A protein surface that mixes exposed hydrocarbon with loop backbone and charged side chains poses an awkward chemical problem. A binder has to cover the nonpolar atoms while replacing the hydrogen bonds that the polar ones made with water. The site studied here, on a DUF3240 domain-containing protein from Alphaproteobacteria, was such a surface, and the binder was a 116-residue nanobody. All structures and effects were computed, and none was confirmed by experiment.

Target sequence: MTLCLLTITTPSAVEDVIVDWFLEQEDIGDFNSMPAFGHGSHEGKMSVAERVTGRSRKTMFQLHLSLPTVERILAKLKKDFAGTEIHYMMSPLMRAGDLTAYEA

Starting nanobody sequence: EVQLQASGGGLVQAGGSLRLSCAASRSLDDFLIMGWYRQAPGKQRELVASIVGDNYKYYPDSVKGRFAISRDNAENTVYLQMNSLKPEDTAVYYCNTVLSDDEQFWGQGTQVTVSS

Predicted starting complex, target first:
């Protein structure tokens, strides 16, 4: 089973909606969110301040999931959040875990 | 600049229905979130329906199954269909839109009164 890091970037305004949506998925465990800025984006939903500065406020989510779970989550996100600009990155993970369980 | 005009409130008997309308001065595709809030006297404003993007809808338990939010892109209008109304639904209802950095625009309220 391939362990993946899924990174999801959304507009900052939908952070709480996305958090709640992730929490409703039974096959998602813990995840993190981080503030970020997007540069060079073209979003028709940008505020005046974002258009003036040339940067947009984003939230990045990181999830550790199996590859089959990532594929299901991405398909559901695409369906549920059509019309919301969401970017994803998927990378393989060598290992992940709680530090108390780490063994070299 | 965004202007929102809410309408469709009124007096209705318990168990009845109303449809609220929120006409926007711009294309609905310019907004990330569209929603309806309500505020009863002496209470804080609370969300009663929202739609994110094209189709992701949320309702709190107090109205789930009775209220339905929808959008009409051709008319730049967001609707709230309210069915099976109860006296506790009595409030001023506000429509709201949100851009990507939480910039928000609010309509003027429309009064909904549900008599027992």
């Amino acid at each position: 089973m391939t362990l993946c890091l899924l990174t999801i970037t959304t507009p900052s305004a939908v952070e709480d909606v996305i958090v709640d949506w992730f929490l409703e998925q039974e096959d998602i465990g813990d995840f993190n969110s981080m503030p970020a800025f997007g540069h060079g984006s073209h979003e028709g939903k940008m505020s005046v301040a974002e258009r003036v500065t040339g940067r947009s406020r984003k939230t990045m989510f990181q999830l550790h999931l199996s590859l089959p779970t990532v594929e299901r989550i991405l398909a559901k996100l695409k369906k549920d959040f059509a019309g919301t600009e969401i970017h994803y990155m998927m990378s393989p993970l060598m290992r992940a875990g709680d530090l108390t369980a780490y063994e070299a | 600049e965004v202007q929102l005009q809410a309408s469709g409130g009124g007096l209705v008997q318990a168990g009845g229905s109303l449809r609220l309308s929120c006409a926007a001065s711009r294309s609905l595709d310019d907004f990330l979130i569209m929603g309806w809030y309500r505020q009863a006297p002496g209470k804080q404003r609370e969300l009663v329906a929202s739609i994110v993007g094209d189709n992701y809808k949320y309702y709190p338990d107090s109205v789930k199954g009775r209220f339905a939010i929808s959008r009409d892109n051709a008319e730049n209008t967001v609707y709230l269909q309210m069915n099976s109304l109860k006296p506790e639904d009595t409030a001023v209802y506000y429509c709201n839109t949100v851009l990507s950095d939480d910039e928000q625009f609010w309509g003027q309220g429309t009064q909904v009164t549900v008599s027992s």

Residues were numbered sequentially along each chain, without an antibody numbering scheme. At the outset, the binder's CDR1 lay against target Pro11 and Val14, and its CDR2 covered the helical residues Val17, Trp21 and Phe81. CDR3 reached the target loops around Ala13 and Lys45. Every swap was made in the binder, and each variant was compared with its parent, the best design up to that point.

Swapping Asp54 to Phe in CDR2 was predicted to be helpful. The aspartate had packed on target Ala82 and formed a backbone-to-backbone hydrogen bond with it. Phenylalanine kept both interactions and extended over Gly83, probably because a flat, uncharged ring suits a loop with so little side chain. In CDR3, Asp101 gained a salt bridge to target Arg57, although some hydrogen bonds were lost. This variant became the parent.

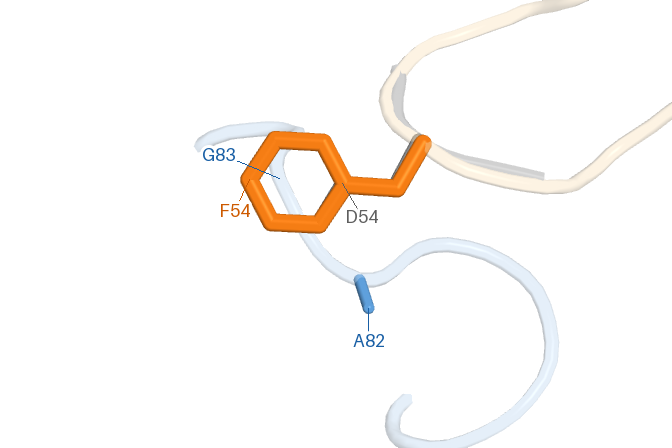
Asp54 to Phe beside target Ala82 and Gly83, with the old side chain gray, the new one orange and target residues blue. These views use one predicted model apiece and draw its polar contacts as dashes; the text goes by what most predictions agree on, which may be fewer bonds.

Leu28 to Ile in CDR1, together with Asp102 to Gln in CDR3, was predicted to be advantageous. Neither residue at position 28 made steady contact. Asp102 had only grazed target Ala13, whereas glutamine packed on Pro11 and Ala13 and hydrogen-bonded to the backbone of Ser12, Ala13 and Arg57. A longer amide that can both donate and accept hydrogen bonds plausibly suited this exposed backbone, though its effect was not isolated. Both swaps were carried forward.

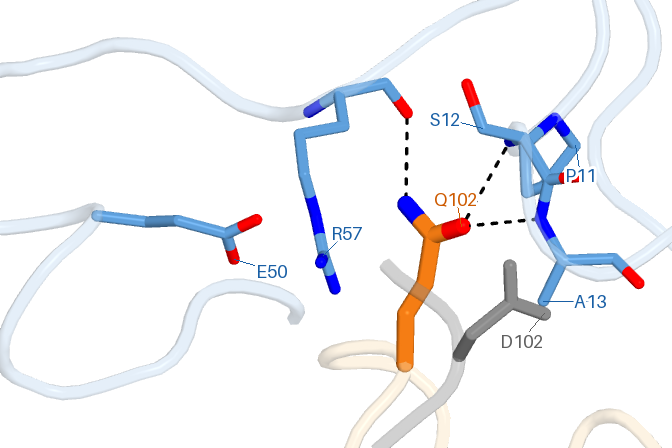
Asp102 to Gln among target Pro11, Ser12, Ala13, Glu50 and Arg57, with the old binder laid onto the new pose.

The CDR1 pair Leu32 to Ile and Ile33 to His was predicted to be harmful. Leu32 had covered target Pro11 and Val14, but isoleucine retained only Pro11. The more polar histidine scarcely reached Val14, on which Ile33 had packed. Uncovering this valine may explain the result, and the parent was retained.

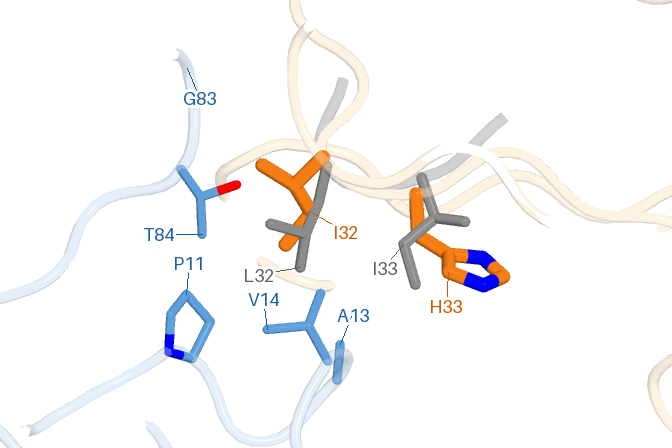
Leu32 to Ile and Ile33 to His near target Pro11, Ala13, Val14, Gly83 and Thr84.

Combining Val52 to Met in CDR2 with Glu103 to Val in CDR3 was predicted to be severely damaging. Methionine packed on target Val14, Val17 and Phe81, just as valine had, while position 103 gave up only a marginal contact with Ser47. Nearby, the binder's Gln102 lost its packing on target Pro11. Crowding by the longer methionine was possible, but the contacts did not explain so large an effect.

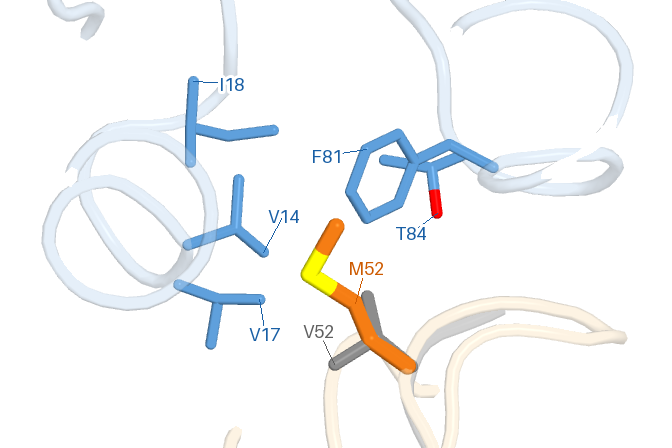
Val52 to Met near target Val14, Val17, Ile18, Phe81 and Thr84.

Met34 to Leu in CDR1 and Tyr58 to Thr in CDR2 were jointly predicted to be helpful. Position 34 made no steady contact in either form, and threonine merely brushed target Val17, where tyrosine had held no lasting contact. The binder's Asn55 also lost a hydrogen bond to the backbone of target Lys79. These contacts offered no clear reason for the gain. The variant became the new parent.

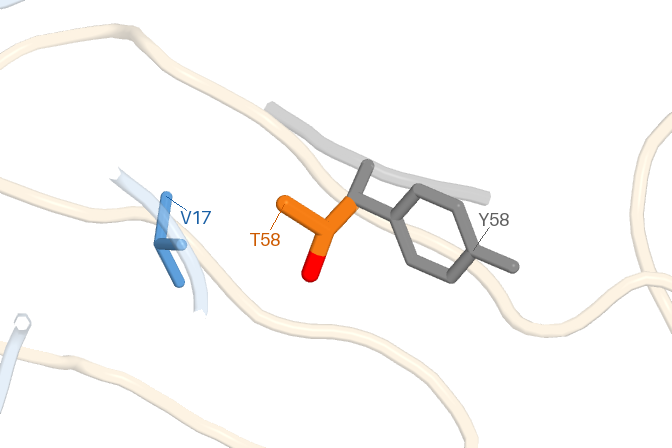
Tyr58 to Thr beside target Val17.

Within CDR2, Gly53 to Leu with Tyr56 to His was predicted to be very harmful. Leucine packed on target Gly83 and Thr84, which glycine had hardly touched. Histidine kept the tyrosine's packing on Val17, Trp21 and Phe81, but met Asp80 through a backbone hydrogen bond instead. The binder's Phe54 lost both its packing and its hydrogen bond with target Ala82, suggesting that the pair disturbed the seating of CDR2.

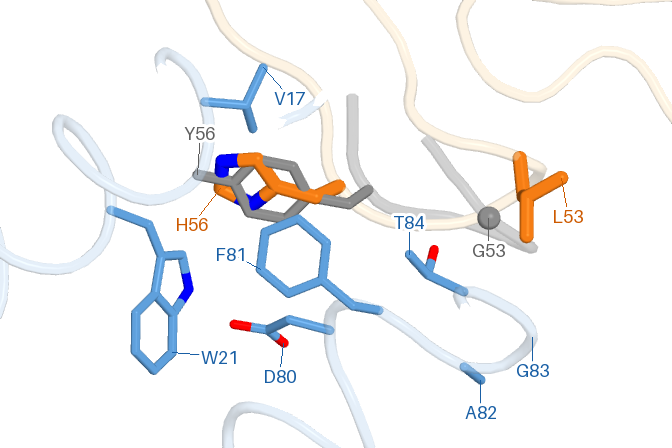
Gly53 to Leu and Tyr56 to His with target Val17, Trp21 and Asp80 through Thr84.

A variant carrying Ile33 to Met and Val52 to Tyr was predicted to be highly damaging. Methionine exchanged the isoleucine's contact with target Ala13 for one with Val17, while staying on Val14. Tyrosine kept the valine's partners and added Thr84. Wider contact thus brought no benefit, perhaps because the ring was too large for a space that valine already filled.

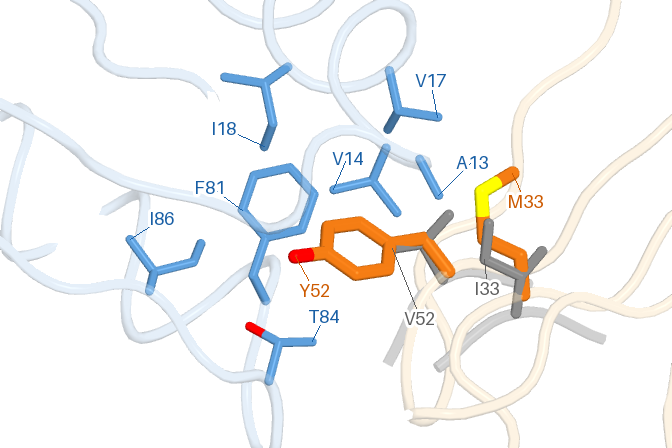
Ile33 to Met and Val52 to Tyr near target Ala13, Val14, Val17, Ile18, Phe81, Thr84 and Ile86.

When Gly53 to Tyr accompanied Phe54 to Leu, the result was predicted to be harmful. Tyrosine reached target Val14, Phe81 and Thr84, well beyond the light contacts of glycine. Leucine stayed on Ala82 but lacked the backbone hydrogen bond and the Gly83 packing that phenylalanine had provided. Either added bulk at 53 or the missing ring at 54 could have been responsible.

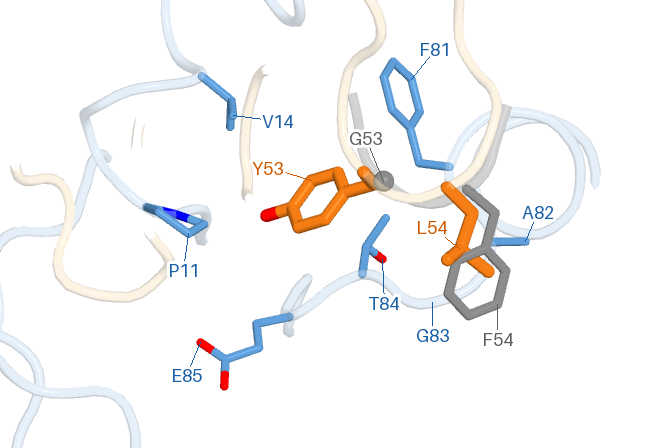
Gly53 to Tyr and Phe54 to Leu near target Pro11, Val14 and Phe81 through Glu85.

On its own, Leu32 to Phe was predicted to be damaging. The ring kept target Pro11 and reached Ala13 and Lys45, but left Val14, and the binder shifted its pose. Its Ile33 came off target Ala13, and its Asp101 came off Met46 and Ser47. The larger side chain apparently could be accommodated only at the expense of other contacts.

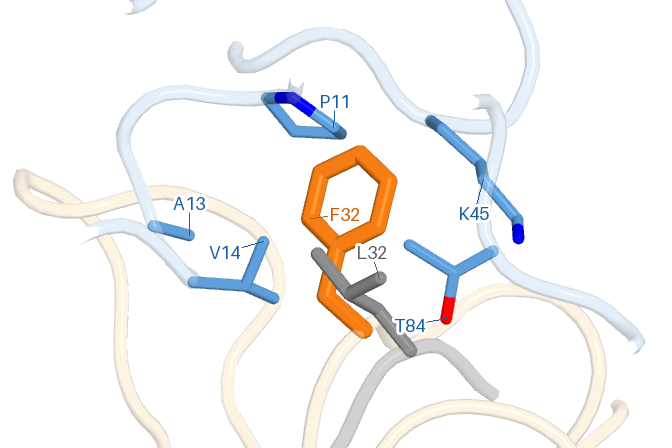
Leu32 to Phe with target Pro11, Ala13, Val14, Lys45 and Thr84.

Gly53 to Ser was predicted to be harmful. Unlike glycine, serine packed on target Gly83 and Thr84, and it hydrogen-bonded to the latter. However, the binder's Val52 lost target Val14, and its Phe54 lost the hydrogen bond to Ala82. That bond had disappeared in every variant with a side chain at 53, which suggested that glycine's small size or backbone freedom let the two loops meet closely.

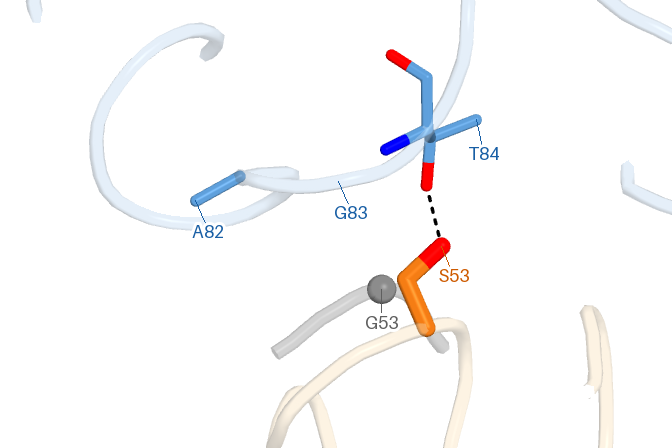
Gly53 to Ser beside target Ala82, Gly83 and Thr84.

Asn55 to Ser in CDR2 was predicted to be harmless, with no appreciable change. Asparagine had only skimmed target Lys79 and Asp80, and serine skimmed Asp80 alone. Exchanging small polar residues at the rim presumably mattered little, and the parent kept its asparagine.

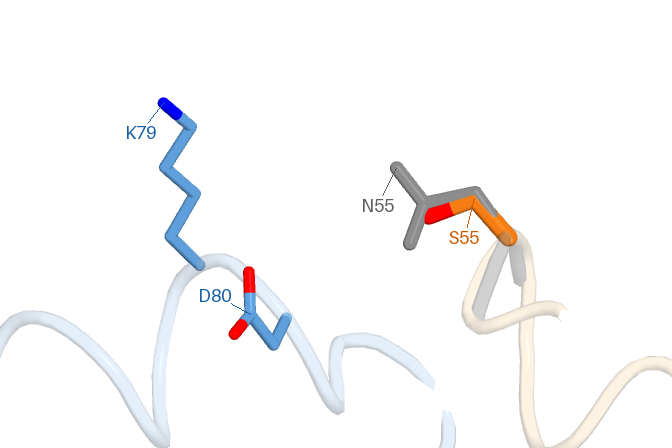
Asn55 to Ser beside target Lys79 and Asp80.

Together, Leu32 to Ile and Tyr56 to Leu were predicted to be severely damaging. Isoleucine retained target Pro11 and Val14 and added Lys45, but the binder's neighboring Ile33 lost Ala13 and Val14. Leucine at 56 held only Phe81, abandoning Val17, Trp21 and Asp80. Nonpolar packing was therefore eroded in both CDR1 and CDR2.

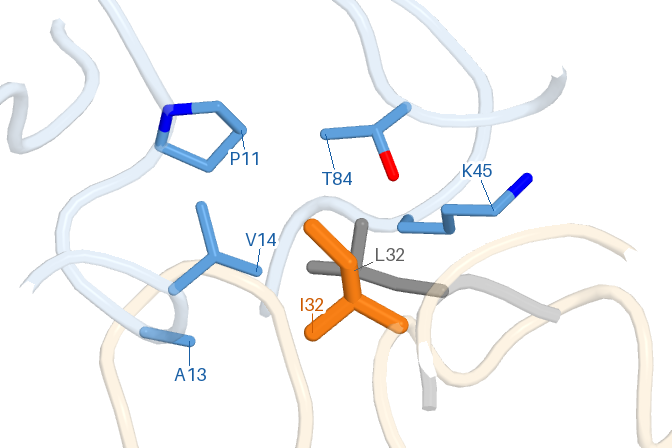
Leu32 to Ile near target Pro11, Ala13, Val14, Lys45 and Thr84.

Made alone, Tyr56 to Leu was predicted to be harmful, though less so than the preceding pair. Leucine again touched only target Phe81, and it seemed unable to span the helices as the broad tyrosine ring had. The milder outcome implied that Leu32 to Ile had added a cost of its own in that pair.

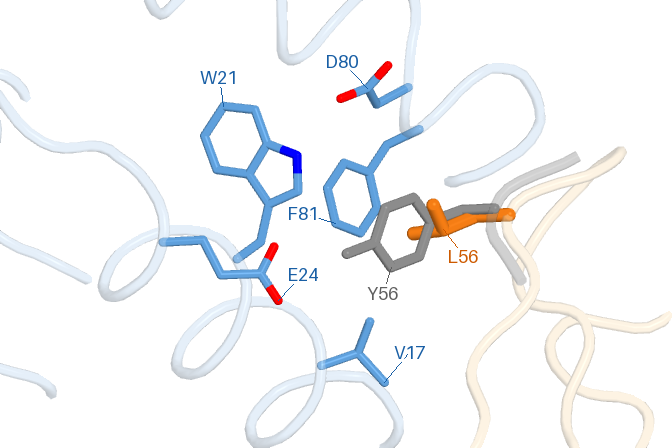
Tyr56 to Leu with target Val17, Trp21, Glu24, Asp80 and Phe81.

Leu32 to Tyr, coupled with Asp101 to Tyr in CDR3, was predicted to be damaging. Tyr32 kept the leucine's partners and added target Ala13 and Lys45, hydrogen-bonding to the lysine's backbone. Asp101 had lain along Lys45, Met46 and Ser47, with a backbone hydrogen bond to Lys45, but Tyr101 left this loop for Ser12 and Arg57. The pose shifted, as it had with phenylalanine at 32, and the binder's Gln102 lost contacts with target Pro11 and Ser12. Bulk at either position may have caused the displacement.

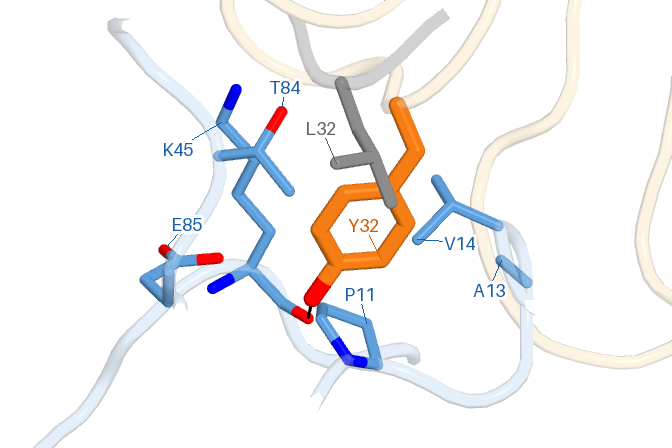
Leu32 to Tyr near target Pro11, Ala13, Val14, Lys45, Thr84 and Glu85.

The combination of Val52 to Phe and Asp101 to His was predicted to be very harmful. Histidine reproduced the aspartate's contacts, though without its negative charge. Phenylalanine added target Thr84 to the valine's partners, while the binder's Phe54 lost its hydrogen bond to Ala82. Every enlargement at 52 had now accompanied a large decline, consistent with limited room, although each came with a second swap.

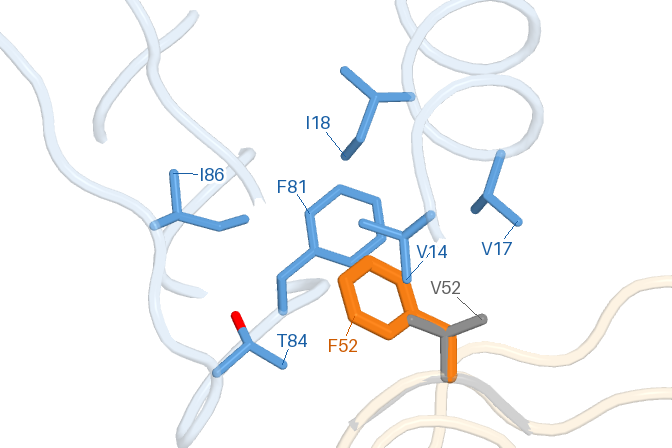
Val52 to Phe near target Val14, Val17, Ile18, Phe81, Thr84 and Ile86.

Phe54 to Met, made with the reversion Thr58 to Tyr, was predicted to be damaging. Methionine preserved the interactions with target Ala82 but no longer covered Gly83. Position 58 traded a faint contact with Val17 for one with Asp20. Losing the flat ring at 54 was a plausible cause, but the restored tyrosine could also have contributed.

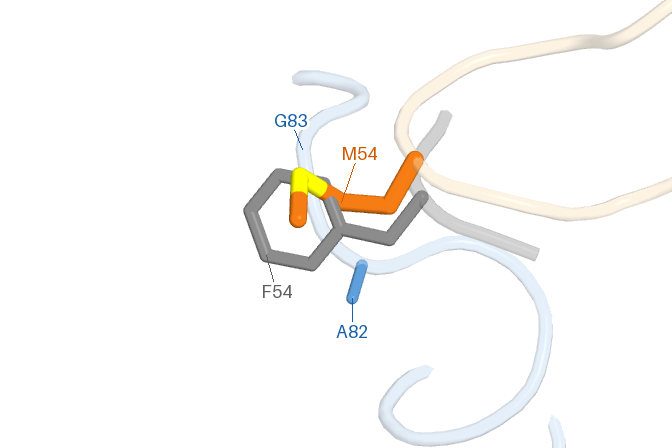
Phe54 to Met beside target Ala82 and Gly83.

Phe54 to Trp was predicted to be tolerated, performing about as well as the parent. Tryptophan kept the backbone hydrogen bond to target Ala82 and packed on both Ala82 and Gly83. Either aromatic side chain appeared sufficient to cover this loop, and phenylalanine was retained.

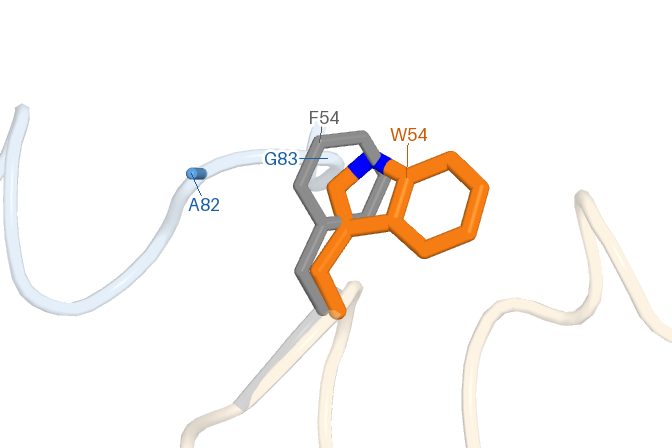
Phe54 to Trp beside target Ala82 and Gly83.

The best design overall was the fifth variant, which carried Leu28 to Ile, Met34 to Leu, Asp54 to Phe, Tyr58 to Thr and Asp102 to Gln. It was predicted to be far better than the starting nanobody, although confidence in its modelled interface was only moderate.

Final nanobody sequence: EVQLQASGGGLVQAGGSLRLSCAASRSIDDFLILGWYRQAPGKQRELVASIVGFNYKTYPDSVKGRFAISRDNAENTVYLQMNSLKPEDTAVYYCNTVLSDQEQFWGQGTQVTVSS

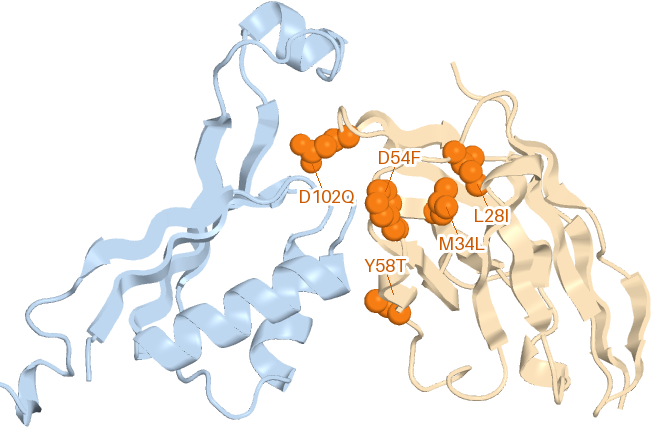
The whole final complex, with the target pale blue, the binder pale orange and the side chains that differ from the start as orange spheres.

For this target, the predictions favored a compact aliphatic center flanked by aromatic and polar contacts. The binder's Leu32, Ile33 and Val52 covered the target patch formed by Pro11, Ala13, Val14, Val17 and Phe81. Beside them, Tyr56 spanned the target's helices, and phenylalanine or tryptophan at 54 lay over Ala82 and Gly83, with glycine preferred at 53. In CDR3, the best design placed a small acidic residue at 101 along the target's Lys45 loop and a glutamine at 102 against exposed backbone, though neither was tested alone. Position 55 accepted either small polar residue tried.

The predictions argued against rings at 32, larger residues at 52, side chains at 53 and nonaromatic replacements at 54 or 56, with the clearest evidence coming from the single swaps. Above all, they disfavored gaining local contacts at the expense of the neighbors' packing or the backbone hydrogen bond to target Ala82.